Student: The target is a STAS domain-containing protein from Ignavibacteriota: MPEIKKSYKESDSIKSVVLEINEDNLGLNQFTLLNDAVKEEISGGIKSVHLDLSGLNTINSSGLGILISCLKSAKNSNAELKLLNCNEKILSILKLTKLDKVFDL

The starting binder is a nanobody: QVQLQESGGGLVQPGGSLRLSCAASGLTPSFNVMSWYRQAPGKERELVATTISELDITQYADSVKGRFTISRDNAKNTVSLQMNSLKPEDTAVYYCNLVQITPEGIRQYWGQGTQVTVSS

Modelled complex:
């Protein structure tokens, strides 16, 4: 059931993590695991969380909701959240929903 | 069905202020991205300001930063745009936009628009 790979990095005393999503599309169960992973990393002192979306072919509305929830968790703890490796289909969906501006893409 | 009603447009002199409002009805529990767009004659519709219901996040077009403020009243399901230090180039029809993100899908709604004219 663990579908999330974690890679840790520290530079200039800033701890960061890359969470790699290994699903073609995010389902509800995977979204709960992702949101919990983000919260856990931040509570452990991570100040920069990068979500690597290279494994995703597309994203549906449930997936968008979880990305928003992850961002809310990061902002509440003064941590940074970034999306990495969005394909053109995912970028188009983010632009249509205006979330590209929210995620600084 | 969701309906959006804009109000508050009008004629104002340069340097003046206006407050636009957008009342939404028929909302269901969802992530709601609410935005103001504007369209000047002969130009494409452009994004002015955006806010999200579940977050304290606001975004502005560079041309309006520091002059415009988007705000929400969740009790009244209303989004407002306070426009200060208005310039002639702010003349446009202003549209309220709602993007609803639900488990069932993504839906987009537009209001009818309200005219803002900044002129001597």
């Amino acid at each position: 059931m663990p579908e999330i790979k974690k890679s840790y990095k520290e530079s200039d005393s800033i701890k960061s993590v890359v969470l790699e999503i290994n699903e073609d599309n995010l389902g509800l169960n995977q979204f709960t695991l992702l949101n919990d992973a983000v919260k856990e990393e931040i509570s452990g002192g991570i100040k920069s969380v990068h979500l690597d979306l290279s494994g995703l072919n597309t994203i549906n509305s449930s997936g968008l909701g979880i990305l928003i929830s992850c961002l809310k968790s990061a902002k509440n703890s003064n941590a940074e959240l970034k999306l990495l490796n969005c394909n053109e289909k995912i970028l188009s969906i983010l632009k249509l929903t205006k979330l590209d501006k929210v995620f600084d893409l | 069905q969701v309906q959006l009603q804009e109000s508050g447009g009008g004629l104002v002199q340069p340097g003046g202020s206006l407050r636009l409002s957008c009342a939404a009805s028929g909302l269901t529990p969802s992530f709601n991205v609410m935005s103001w767009y504007r369209q000047a004659p002969g130009k494409e519709r452009e994004l002015v300001a955006t806010t999200i219901s579940e977050l304290d996040i606001t975004q502005y077009a560079d041309s309006v930063k520091g002059r415009f403020t988007i705000s929400r009243d969740n009790a009244k399901n209303t989004v407002s745009l306070q426009m200060n230090s208005l310039k002639p180039e702010d003349t446009a029809v202003y549209y309220c936009n709602l993007v609803q993100i639900t488990p069932e899908g993504i839906r987009q709604y537009w209001g009818q628009g309200t005219q803002v004219t900044v002129s001597s």

Where do they meet?

Tutor: On a mostly helical target surface, where nonpolar L64, I68, L71, L99 and V102 lie among S61, T97 and the lysines K72, K75, K98 and K101. All three binder CDR loops take part, along with framework Y37 and L47. Numbering is sequential along each chain, not an antibody scheme. Every structure and binding effect here is computed rather than measured. Each candidate is built on and compared with the best design so far, the reference.

Student: Does E54->D give the target a stronger partner than the starting design?

Tutor: No, a predicted equivalent. Either acid in CDR2 only grazes target K72, so shortening it probably matters little. Binder F31 also loses contact with target G65.

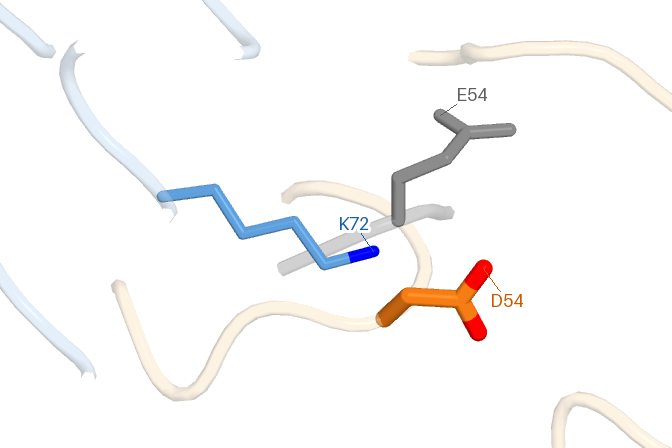
E54->D near target K72, with the old side chain gray, the new one orange and target residues blue. Here and below, any dashes link polar atoms that lie close in one sampled model; a bond that most other predictions lack is treated as absent in the text.

Student: So if I introduce L55->E, does binding go down?

Tutor: Yes, predicted binding drops. The leucine rests against target L71 and K72, while the glutamate candidate has no reliable placement. A charge seems a poor substitute for that nonpolar contact, even beside a lysine.

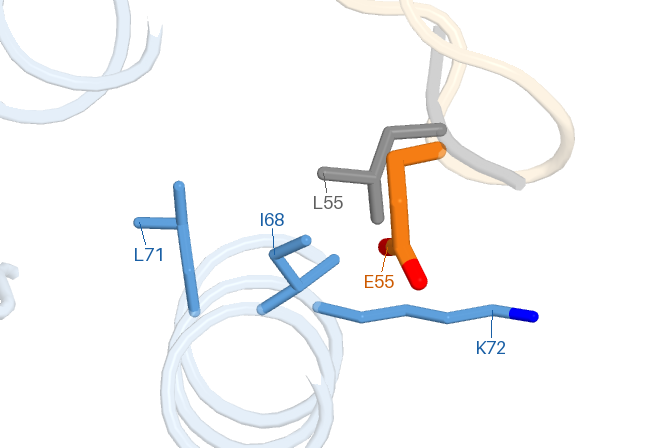
L55->E laid onto the earlier design's pose, beside target I68, L71 and K72.

Student: Weaker or stronger: the binder with S35->Q and P103->Q?

Tutor: Weaker, by prediction. Binder S35 skims target K98, and P103 makes a backbone hydrogen bond to target S61. The candidate's binding geometry is uncertain, so neither replacement can be singled out.

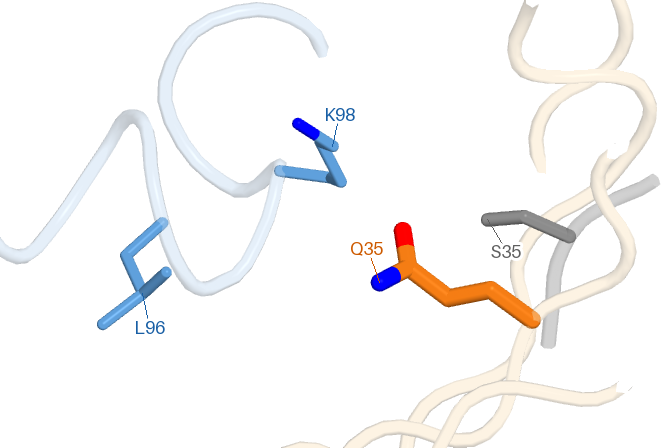
S35->Q with target L96 and K98.

Student: Is G105->Q an improvement or a regression?

Tutor: Neither; it is predicted to perform on par. Glycine hardly reaches target S61, whereas glutamine makes a backbone hydrogen bond to it, apparently without benefit. The starting design remains the reference.

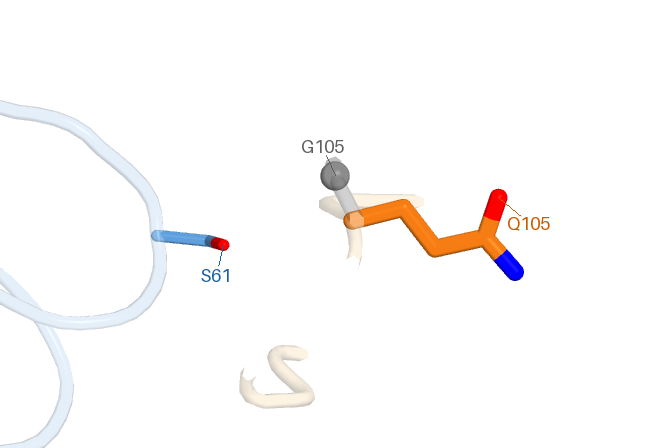
G105->Q with target S61.

Student: Do T50->V and G105->S give the target a stronger partner?

Tutor: Yes, a far stronger one in the predictions, and both enter the reference. Binder T50 only brushes target K98, while valine lies against target K101. Trading a hydroxyl for a methyl plausibly suits the lysine's hydrocarbon stem. Binder S105 adds a backbone hydrogen bond to target S61. Glutamine does that without a gain, which points toward valine, though it is not tested alone.

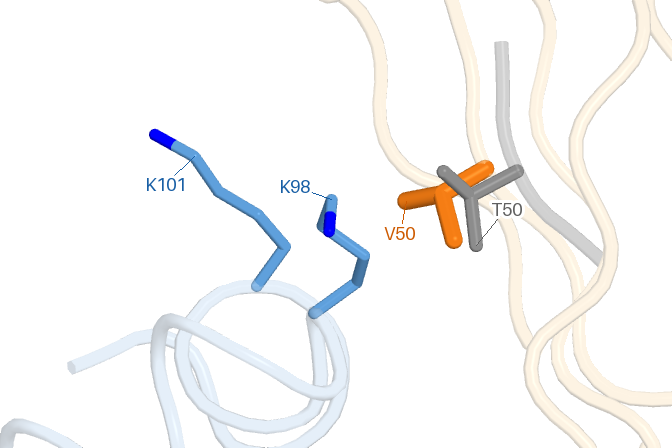
T50->V with target K98 and K101.

Student: If I introduce V33->I and S105->G, does binding go down?

Tutor: Yes, it is expected to drop. Binder position 33 shifts from target K98 to L99, and binder V50 leaves target K101. Binder positions 103 and 105 lose their backbone bonds to target S61. Extra bulk, a looser CDR3 or both could be responsible.

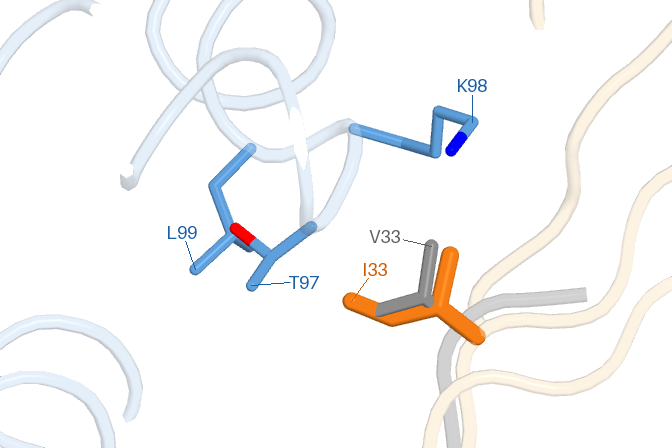
V33->I with target T97, K98 and L99.

Student: Weaker or stronger with F31->V, P103->I and S105->E?

Tutor: Weaker, as modelled. Binder V31 keeps target I68 but loses G65. Binder I103 reaches target L28 but lacks proline's backbone bond to target S62, while both CDR3 positions still bond to target S61. The contacts do not reveal which replacement costs most.

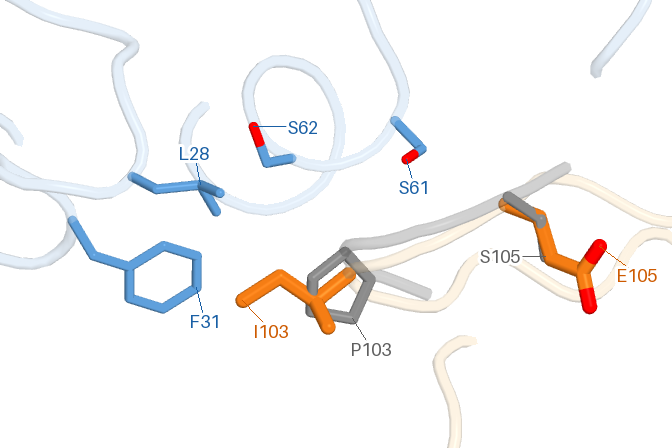
P103->I and S105->E with the target's L28, F31, S61 and S62.

Student: Is the candidate with F31->Y, E54->D and Q108->M an improvement or a regression?

Tutor: A predicted improvement, and all three carry forward. Tyrosine keeps the ring's contacts with target G65 and I68 and adds a hydrogen bond to S69. Methionine trades glutamine's hydrogen bond to target K98 for nonpolar contact with L96, and binder V33 now meets target L99. Binder D54 still grazes target K72 and is neutral alone, so the gain probably involves the other replacements.

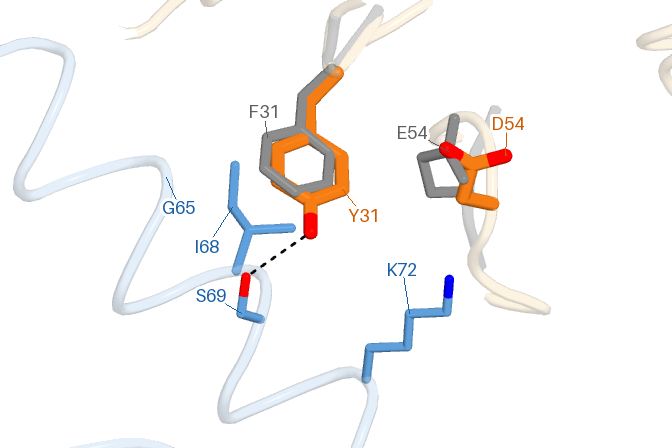
F31->Y and E54->D with target G65, I68, S69 and K72.

Student: Do V33->R, V50->T and P103->R make a stronger partner?

Tutor: No, a far weaker one is predicted, with no dependable pose. In the reference, these positions meet target L99, K101 and S61, respectively. Arginines may crowd the interface and repel the target's lysines, while threonine puts a hydroxyl back into a nonpolar contact.

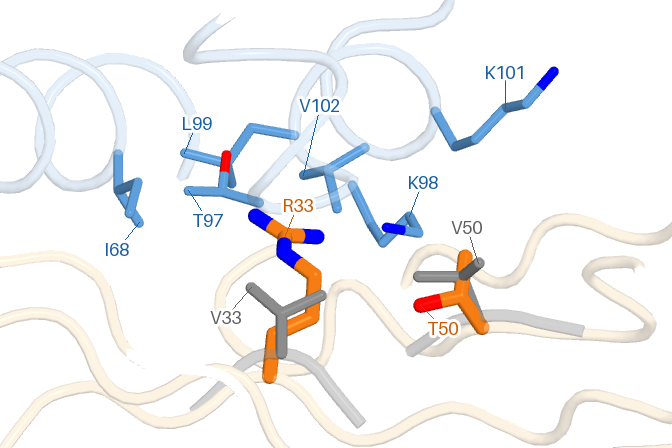
V33->R and V50->T laid onto the earlier design's pose, near target K98, L99 and K101.

Student: So with V99->Y and I101->K, does binding go down?

Tutor: Yes, predicted binding falls sharply. Binder V99 sits against target T97, and binder I101 against target L99. The candidate cannot be placed with confidence, but a bulky ring and a charge plausibly fit badly where aliphatic side chains sit.

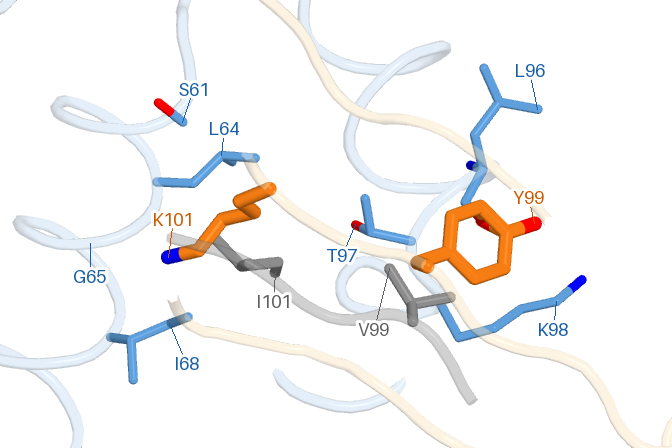
V99->Y and I101->K amid target residues including L64, I68, T97 and K98.

Student: Weaker or stronger: the binder with I57->D and P103->T?

Tutor: Far weaker in the predictions, with its placement unresolved. Binder I57 spans target L71, K75 and V102, a largely nonpolar patch that aspartate would cover poorly. Removing proline may also loosen the backbone that bonds to target S61.

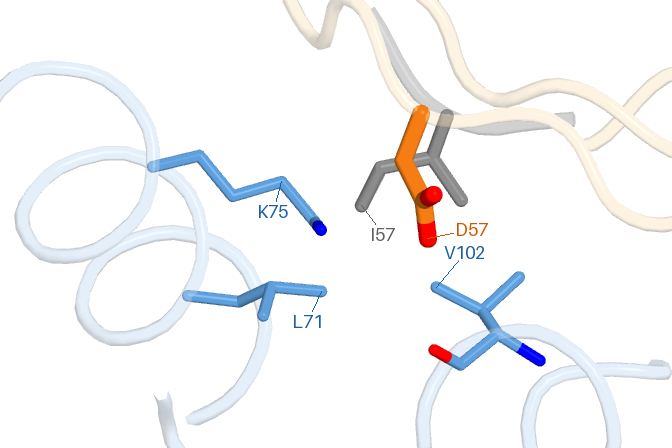
I57->D with target L71, K75 and V102.

Student: Is L55->I an improvement or a regression?

Tutor: A computed improvement, and it becomes the reference. Isoleucine retains leucine's contacts with target L71 and K72 and also reaches K75. Unlike glutamate, it stays nonpolar, and its different branching seems to fit this helix better.

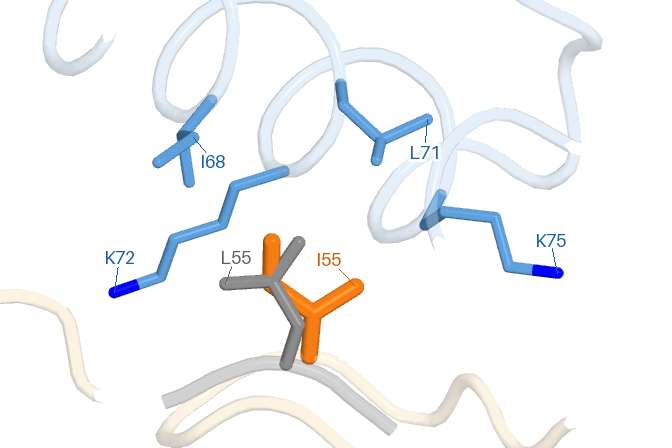
L55->I with target I68, L71, K72 and K75.

Student: Do Y31->T and S35->A give the target a stronger partner?

Tutor: Yes, a stronger one by prediction, and both are kept. Threonine holds target I68 but gives up G65, and alanine, like serine, only skims target K98. Elsewhere, binder N97 gains a hydrogen bond to that lysine, while binder P103 loses its bond to target S62. The benefit may be indirect, with smaller side chains letting neighbours settle.

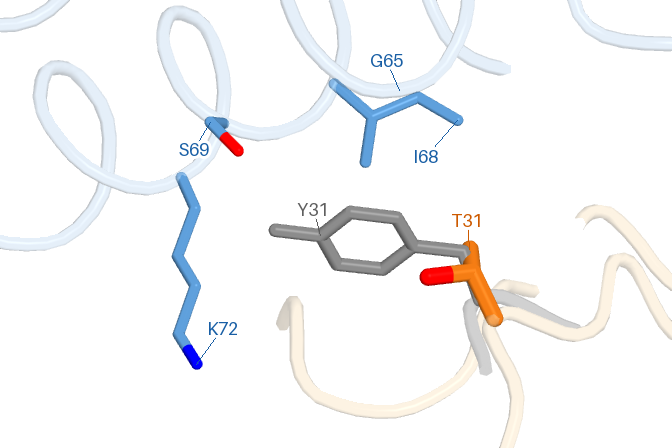
Y31->T with target G65, I68, S69 and K72.

Student: If I introduce V33->K and A35->E, does binding go down?

Tutor: Yes, modelled binding drops steeply, and no trustworthy pose emerges. The valine touches target L99 and the alanine lies near target K98. Long, charged side chains are probably hard to accommodate here, even an acid that might pair with the target's lysine.

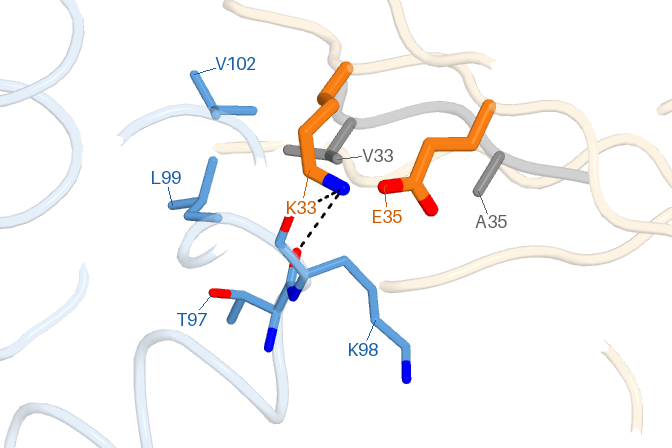
V33->K and A35->E with target T97, K98, L99 and V102.

Student: Weaker or stronger with V33->Y and Q59->Y?

Tutor: Far weaker, as predicted. Binder Y33 keeps target L99, adds I68 and T97, and hydrogen bonds to the T97 backbone. Binder Y59 meets target K101 as glutamine does. But CDR2 rearranges: V50, I52 and I55 lose target K101, I68 and L71, respectively, while the loop makes new contacts with target V102 and K72. The rings may gain their footing by displacing better packing.

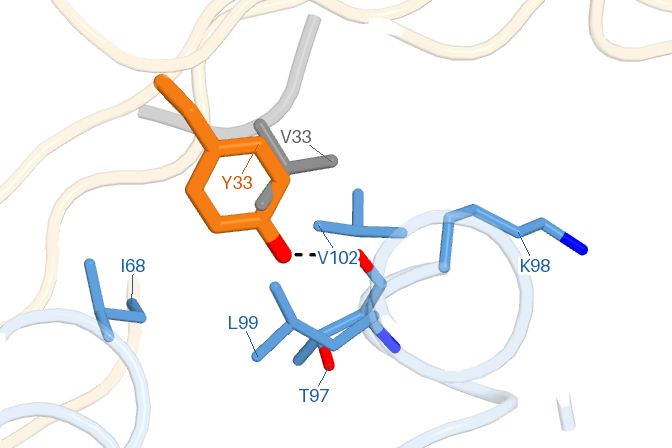
V33->Y with target I68, T97, K98, L99 and V102.

Student: Is A35->L an improvement or a regression?

Tutor: A predicted regression. Leucine presses against target K98, which alanine scarcely reaches, but binder Y37 loses that lysine. Binder I57 and Q59 also lose target V102 and K101, respectively. Despite other new contacts, such as binder V99 with target K98, the bulk appears to disturb more than it adds.

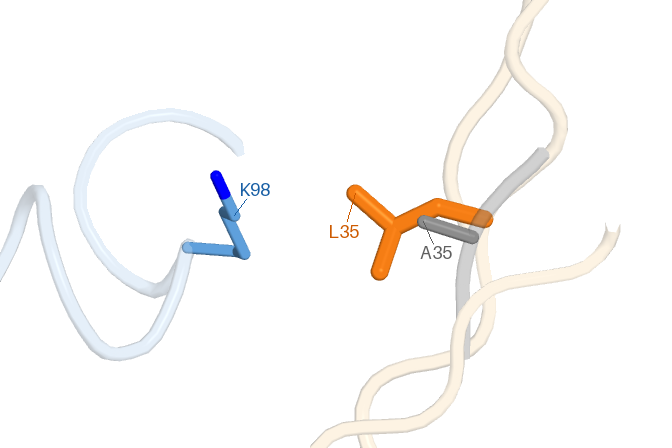
A35->L with target K98.

Student: Do T102->S and S105->G make a stronger partner?

Tutor: No, an equivalent one is expected, so the reference stands. Binder S102 keeps threonine's backbone hydrogen bond to target S61, while positions 103 and 105 lose theirs. Those bonds seem dispensable here, which hints that V33->I drives the earlier loss when paired with S105->G.

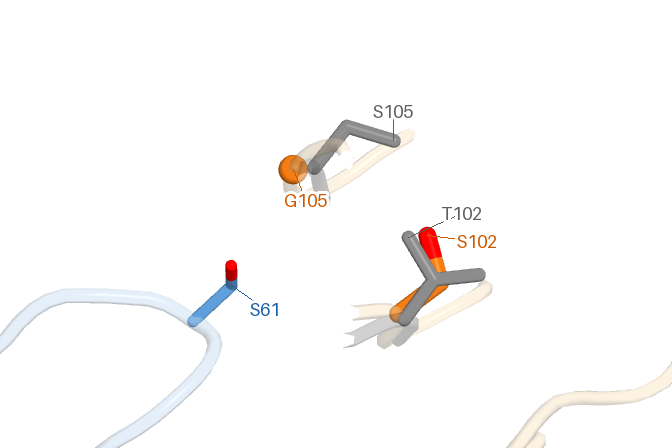
T102->S and S105->G with target S61.

Student: So if I introduce V33->T, does binding go down?

Tutor: Yes, it drops in the predictions. Threonine gives up valine's contact with target L99, touching K98 and hydrogen bonding to the T97 backbone instead. Binder N97 loses its bond to target K98. Since the side chains are similar in size, polarity is the likely problem.

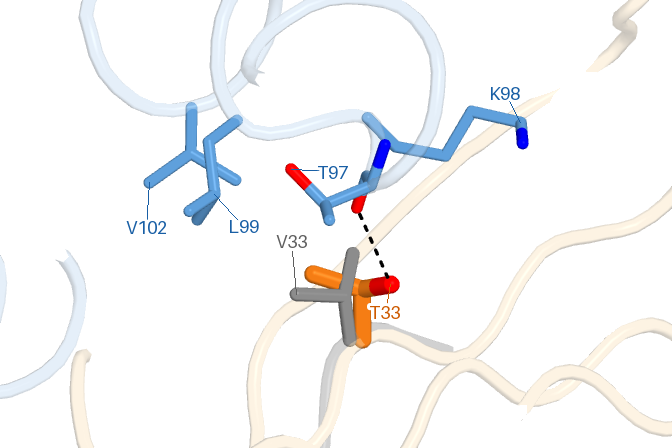
V33->T with target T97, K98, L99 and V102.

Student: Which design is best overall?

Tutor: The one carrying F31->T, S35->A, T50->V, E54->D, L55->I, G105->S and Q108->M. It is predicted to bind far better than the start, with a confidently modelled interface.

Its sequence is: QVQLQESGGGLVQPGGSLRLSCAASGLTPSTNVMAWYRQAPGKERELVAVTISDIDITQYADSVKGRFTISRDNAKNTVSLQMNSLKPEDTAVYYCNLVQITPESIRMYWGQGTQVTVSS

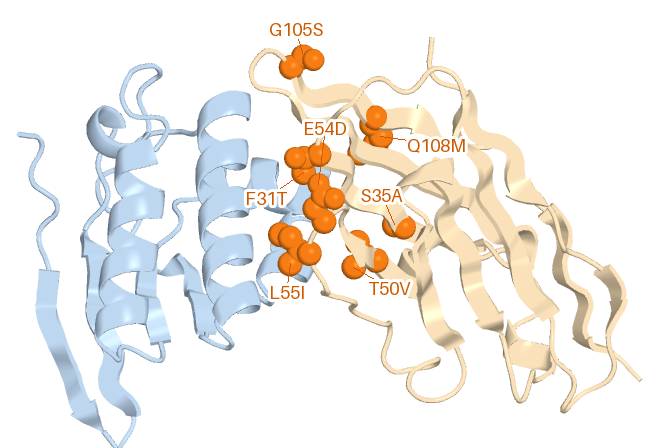
The final complex, with the target pale blue, the binder pale orange and side chains that differ from the start as orange spheres.

Student: What does this target want from a binder?

Tutor: The predictions favor modestly sized nonpolar side chains against its hydrophobic residues and lysine stems. In CDR2, that means V50 on target K101, with I52, I55 and I57 covering target I68, L71, K72, K75 and V102. Binder V33 and I101 meet target L99, binder V99 and I106 meet target T97, and binder M108 reaches target L96.

They also favor a small residue at binder position 35, leaving target K98 to binder Y37 and N97, and position 31 needs no ring. CDR3 holds target S61 through backbone bonds and tolerates some variation at 102 and 105. Every candidate replacing binder P103 fares worse, though always with other replacements present.

They disfavor glutamate at binder position 55, threonine at 33 and leucine at 35. Combined replacements also argue, less directly, against charge or extra bulk at 33, charge at 35, 57 or 101, and a ring at 99. A new contact or hydrogen bond is unlikely to improve predicted binding if it displaces the packing around it.